Student: The target is a rubrerythrin diiron-binding domain-containing protein from Nitrospinota.

Target sequence: METNKETRATIQSRLDVLRKGIISEENSVNYYQTLIDKTSEDSEANIGMRRMYTDLMSEEKKHVERFQELIAKWEQKLKEL

Starting antibody Fv, numbered sequentially along each chain: VH: QVQLQESGPGLVKPSETLSLTCTVSGFSITSYWWHWVRQAPGKGLEWLGVILSYGFTYYNTPFTSRLTISVDTSKNQFSLKLSSVTAADTAVYYCARPSFTYPSHWGQGTLVTVSS VL: EIVLTQSPDFQSVTPKEKVTITCRASQSVGDDLHWYQQKPDQSPKLLIKHASTLLSGIPSRFSGSGSGTDFTLTINSLEAEDAATYYCQQSVLIPGTFGQGTKLEIK

All structures and outcomes here are computational predictions, not measurements.

What happens in the first step, heavy Y32V with light D32G?

Tutor: The pair is predicted to impair binding. Heavy Y32 rests against target Q68 and hydrogen-bonds to E75, while light D32 hydrogen-bonds to target S58. Neither new residue can make those side-chain bonds, but the variant has no reliable pose to show which loss matters. The starting design remains the parent sequence, on which replacements are made.

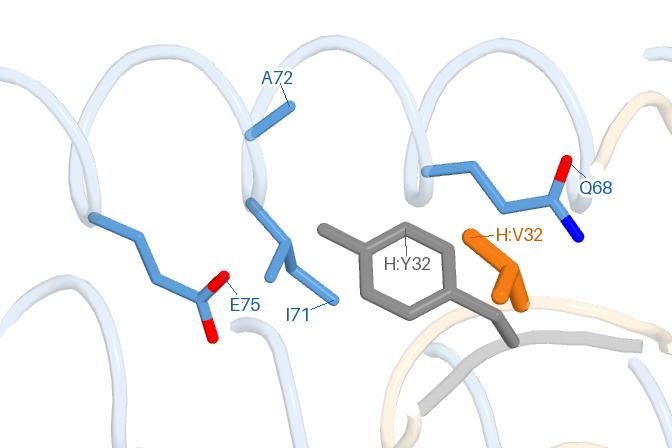
Heavy Y32V near target Q68 and E75, with the old side chain gray, the new one orange and target residues blue. The close-ups each come from a single predicted structure, whose polar contacts are dashed; the discussion ignores those that don't recur across predictions.

Student: What about heavy Y54R/F100W with light D32F?

Tutor: Predicted affinity decreases sharply. In the parent sequence, heavy Y54 contacts target I23, E26, N27 and N30, and heavy F100 lies against target E65 and E69. Larger rings at heavy 100 and light 32 might crowd the interface, though the variant cannot be placed confidently.

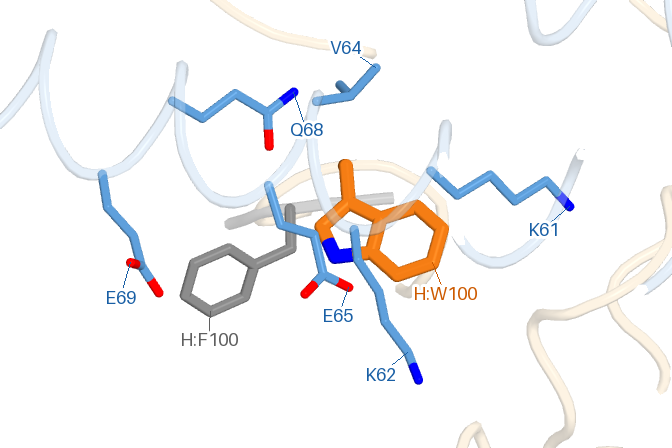
Heavy F100W laid onto the earlier pose, near target E65, Q68 and E69.

Student: And heavy W33M/S53R with light D31A?

Tutor: This variant is predicted to bind far more weakly. Heavy W33 and S53 both hydrogen-bond to target E26, and light D31 forms a salt bridge with target K62. No dependable pose emerges, but disturbing both sites together plausibly explains the drop.

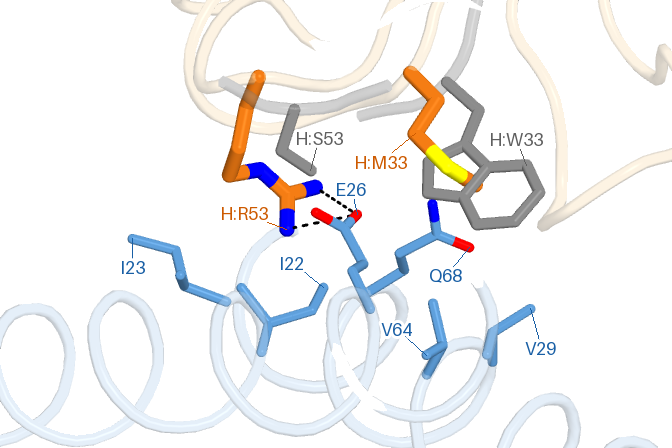
Heavy W33M/S53R near target E26, V29 and V64.

Student: How does heavy W33A/T101V fare?

Tutor: Predicted affinity decreases. Alanine lacks the ring that heavy W33 lays against target E26 and V64. Valine keeps the shape of heavy T101, beside target K61 and V64, but drops its hydroxyl. The new pose is uncertain, and the two effects cannot be separated.

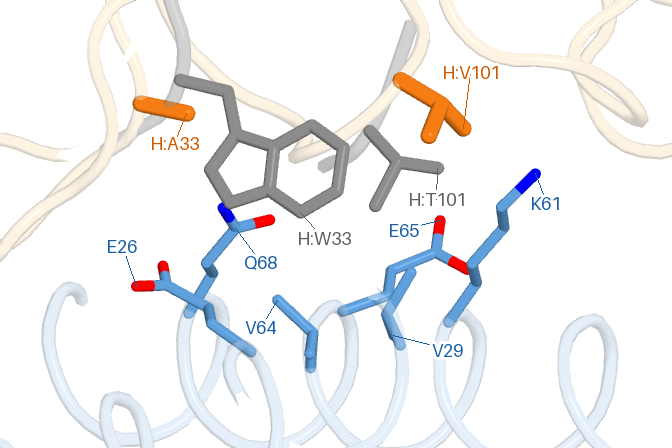
Heavy W33A/T101V near target E26, K61 and V64.

Student: What does heavy Y32Q do alone?

Tutor: Predicted affinity is essentially unchanged, and the parent sequence stays. Glutamine still leans on target Q68, but the hydrogen bond to E75 disappears, as does the backbone bond from heavy F100 to target Q68. Both bonds therefore seem dispensable here.

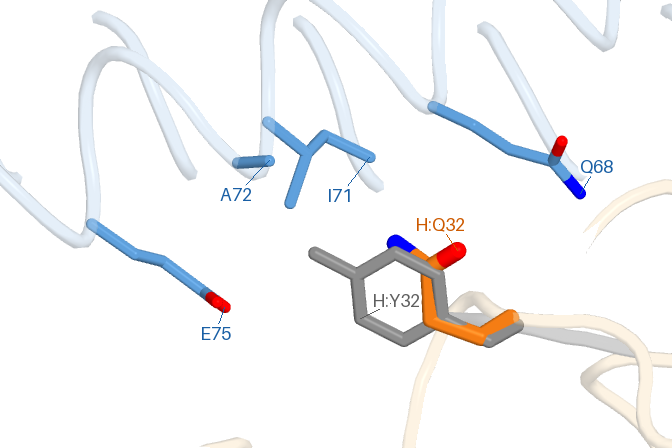
Heavy Y32Q near target Q68 and E75.

Student: And heavy L52K with light D31Y?

Tutor: Together they are predicted to impair binding severely. Lysine puts a charge where heavy L52 meets target E26, and tyrosine removes the charge that pairs with target K62. Without a trustworthy pose, neither can be singled out.

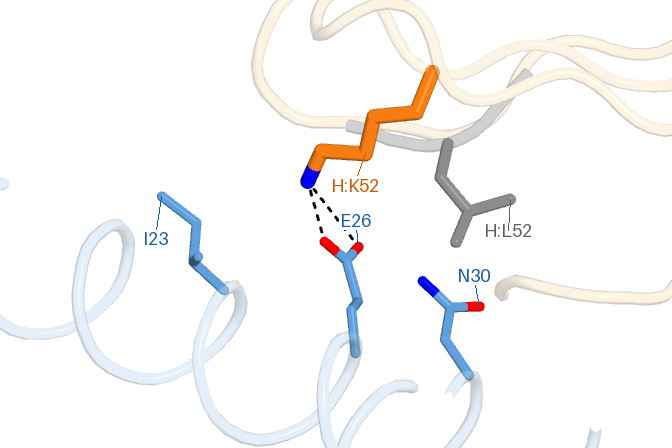
Heavy L52K near target I23, E26 and N30.

Student: What comes of heavy F56N with light L93G?

Tutor: They are predicted to improve binding, and this becomes the parent sequence. Heavy N56 only grazes target N30, where phenylalanine packs. Light G93 trades leucine's glancing contacts for a backbone hydrogen bond to target K61. Light D32 also gains a salt bridge to target K62, although heavy F100 loses its bond to target Q68. Glycine may let the loop settle closer, but either replacement could be responsible.

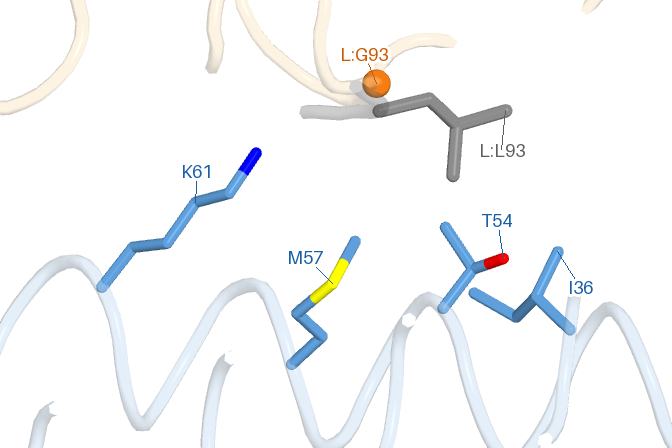
Light L93G near target T54, M57 and K61.

Student: What about heavy S53G/Y58E/T101I?

Tutor: Predicted affinity decreases steeply, with no credible pose. Glycine removes the hydroxyl that bonds to target E26, and glutamate replaces a tyrosine that bonds to target N30 and rests on Q33. Those losses seem likelier causes than the change at heavy T101, which only brushes target K61.

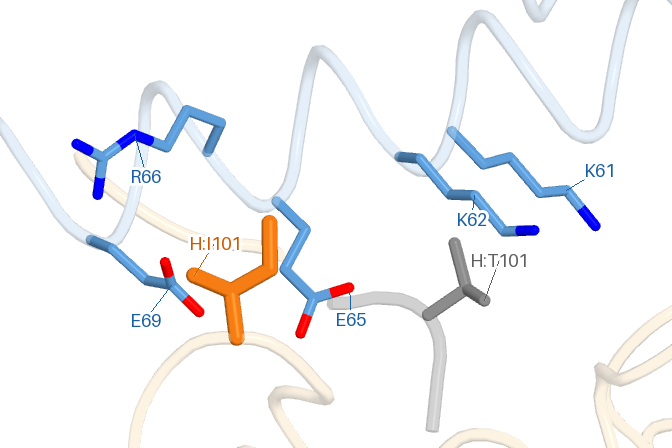
Heavy T101I laid onto the earlier pose, near target K61, E65 and E69.

Student: How does heavy L52R do?

Tutor: It is predicted to bind more weakly. Leucine now only skims target E26 and N30, whereas arginine makes a salt bridge with E26, and packing on target E65 grows elsewhere. However, heavy W33 loses its packing against target V29 and V64, and heavy Y32 loses a bond to the target A72 backbone. The new charge pair apparently fails to repay that disruption.

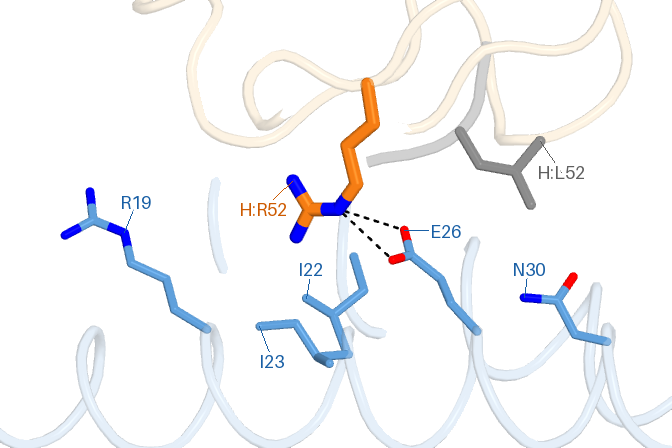
Heavy L52R near target E26 and N30.

Student: And heavy W33R?

Tutor: This replacement is predicted to impair binding greatly. Tryptophan donates a hydrogen bond to target E26 while covering V29 and V64. Arginine could complement the acid, but probably cannot replace a broad ring against two valines. Its own placement is unresolved.

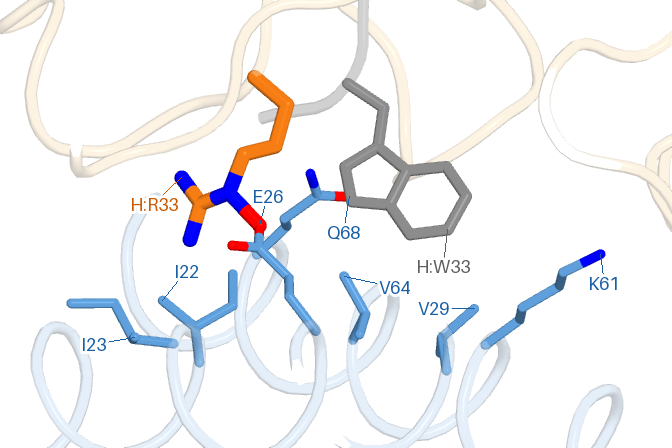
Heavy W33R near target E26, V29 and V64.

Student: What does heavy L52K do by itself?

Tutor: Predicted affinity decreases. Like arginine, lysine gains a salt bridge to target E26, along with contacts elsewhere to target E65 and Q68. Again heavy W33 loses its packing on both target valines, and heavy S53 also loses its backbone bond to target E26.

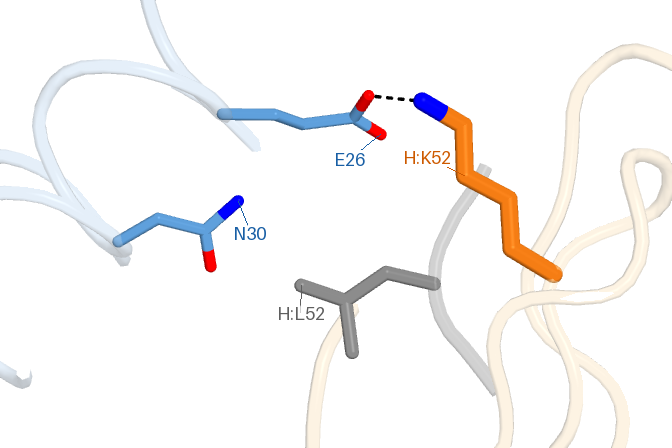
Heavy L52K near target E26 and N30.

Student: What about heavy W33I/S53Y/Y102H?

Tutor: The variant is predicted to bind much more weakly. It changes two side chains that hydrogen-bond to target E26 and one that bonds to target E65. Its pose is unreliable, but disruption around target E26 would fit the earlier steps.

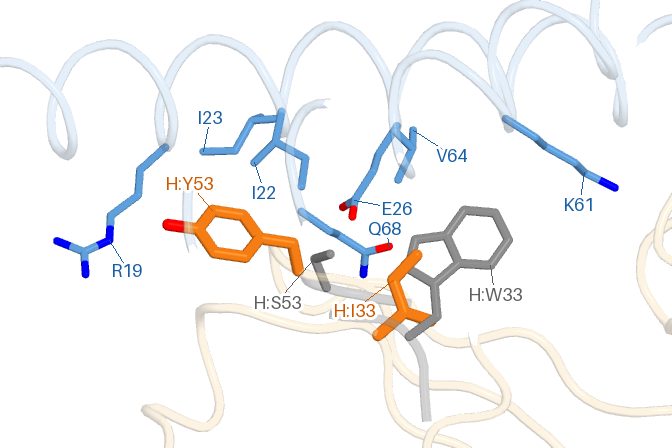
Heavy W33I/S53Y near target I22, E26 and V64.

Student: And heavy L52N?

Tutor: It is predicted to impair binding. Asparagine keeps only a faint contact with target N30, and the heavy S53 backbone bond to target E26 goes. As with arginine and lysine, heavy W33 stops packing against target V29 and V64. This suggests that leucine helps position the tryptophan in a way these polar residues cannot.

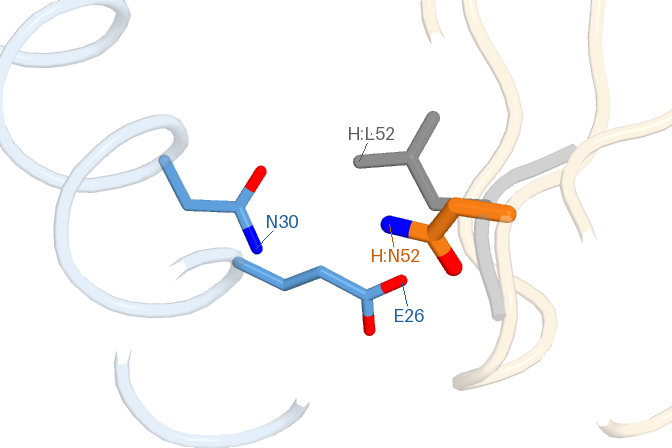
Heavy L52N near target E26 and N30.

Student: How about heavy Y54G/Y102F with light G93Q?

Tutor: Predicted affinity increases, so all three enter the parent sequence. Heavy G54 gives up tyrosine's packing on target I23 for a backbone hydrogen bond to E26. Heavy F102 loses the hydroxyl bond to target E65, and light Q93 loses the backbone bond to target K61, leaving both with marginal contacts. Some packing on target V29 and K61 also goes. The added bond may outweigh these losses, but no variant isolates it.

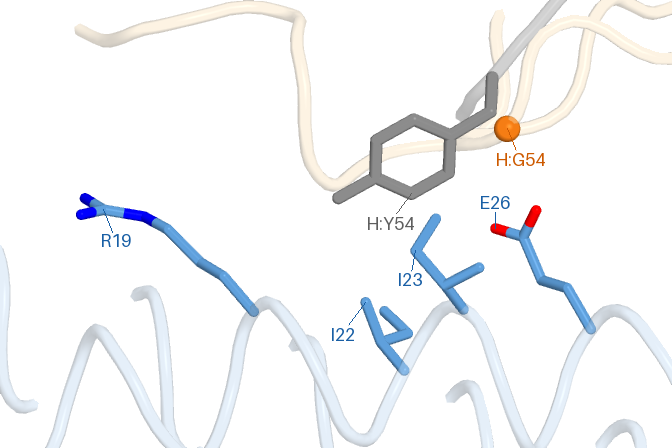
Heavy Y54G near target I23 and E26.

Student: What happens with heavy Y32S/L52Y?

Tutor: This pair is predicted to bind far more weakly, and no convincing pose emerges. Serine may be too short to reach target Q68 as heavy Y32 does, while tyrosine may crowd the spot where heavy L52 meets target E26.

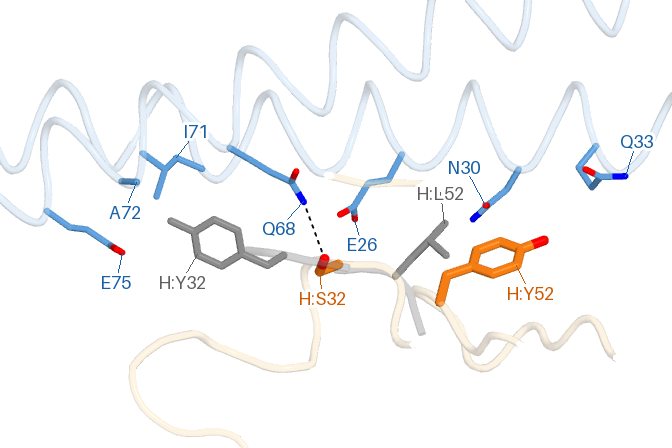
Heavy Y32S/L52Y near target E26, N30, Q68 and E75.

Student: And heavy S99L?

Tutor: It is predicted to bind more tightly and is carried forward. Serine only brushes target Q68, and leucine only brushes E65, so direct contacts do not explain the gain. Nearby, heavy F100 shifts its packing from target E65 to Q68 and A72, and heavy T101 gains a hydrogen bond to target E69. Leucine may act by repositioning the loop.

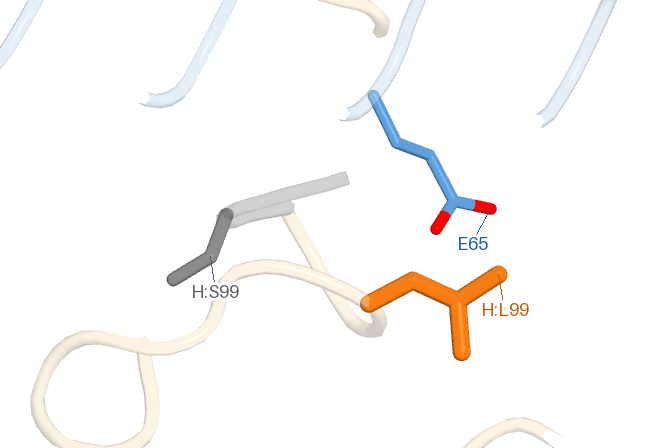
Heavy S99L near target E65, with the old binder laid onto the new pose.

Student: Which design ranks highest overall?

Tutor: The one carrying heavy Y54G/F56N/S99L/Y102F and light L93Q relative to the start. It is predicted to bind far more tightly than the starting design, with moderate confidence in the modelled interface.

Final sequence: VH: QVQLQESGPGLVKPSETLSLTCTVSGFSITSYWWHWVRQAPGKGLEWLGVILSGGNTYYNTPFTSRLTISVDTSKNQFSLKLSSVTAADTAVYYCARPLFTFPSHWGQGTLVTVSS VL: EIVLTQSPDFQSVTPKEKVTITCRASQSVGDDLHWYQQKPDQSPKLLIKHASTLLSGIPSRFSGSGSGTDFTLTINSLEAEDAATYYCQQSVQIPGTFGQGTKLEIK

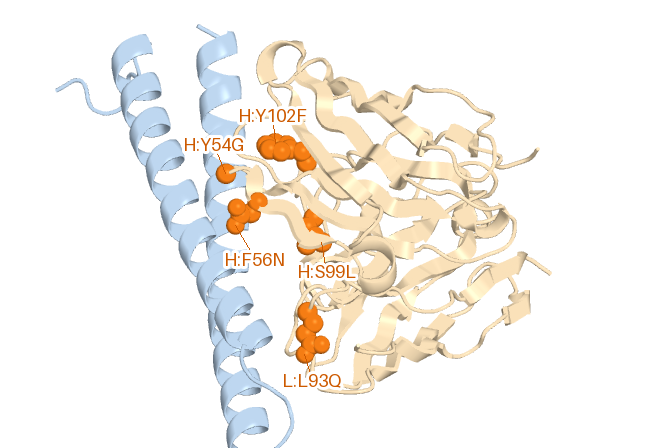
The final complex, with the target pale blue, the binder pale orange and side chains differing from the start as orange spheres.

Student: What does this target want from a binder?

Tutor: The predictions favor surrounding target E26 with neutral hydrogen-bond donors: heavy W33, heavy S53 and the backbone of heavy G54. Single replacements best support tryptophan at heavy 33, which also covers target V64, and leucine at heavy 52 and 99, apparently to position their neighbors.

Along the target's helices, polar heavy N56 and Y58 bond to target N30, while aromatic heavy Y32 and F100 lie against target Q68. The light chain supplies complementary charges: its D31 and D32 pair with target K62, and its K49 with target E65 and E69. These roles rest mostly on modelled contacts and combined replacements, and glutamine is tolerated at heavy 32.

The predictions argue against replacing heavy W33 or putting a charged or small polar residue at heavy 52. Even a new salt bridge to target E26 comes with lower predicted affinity when the neighboring tryptophan loses its nonpolar packing.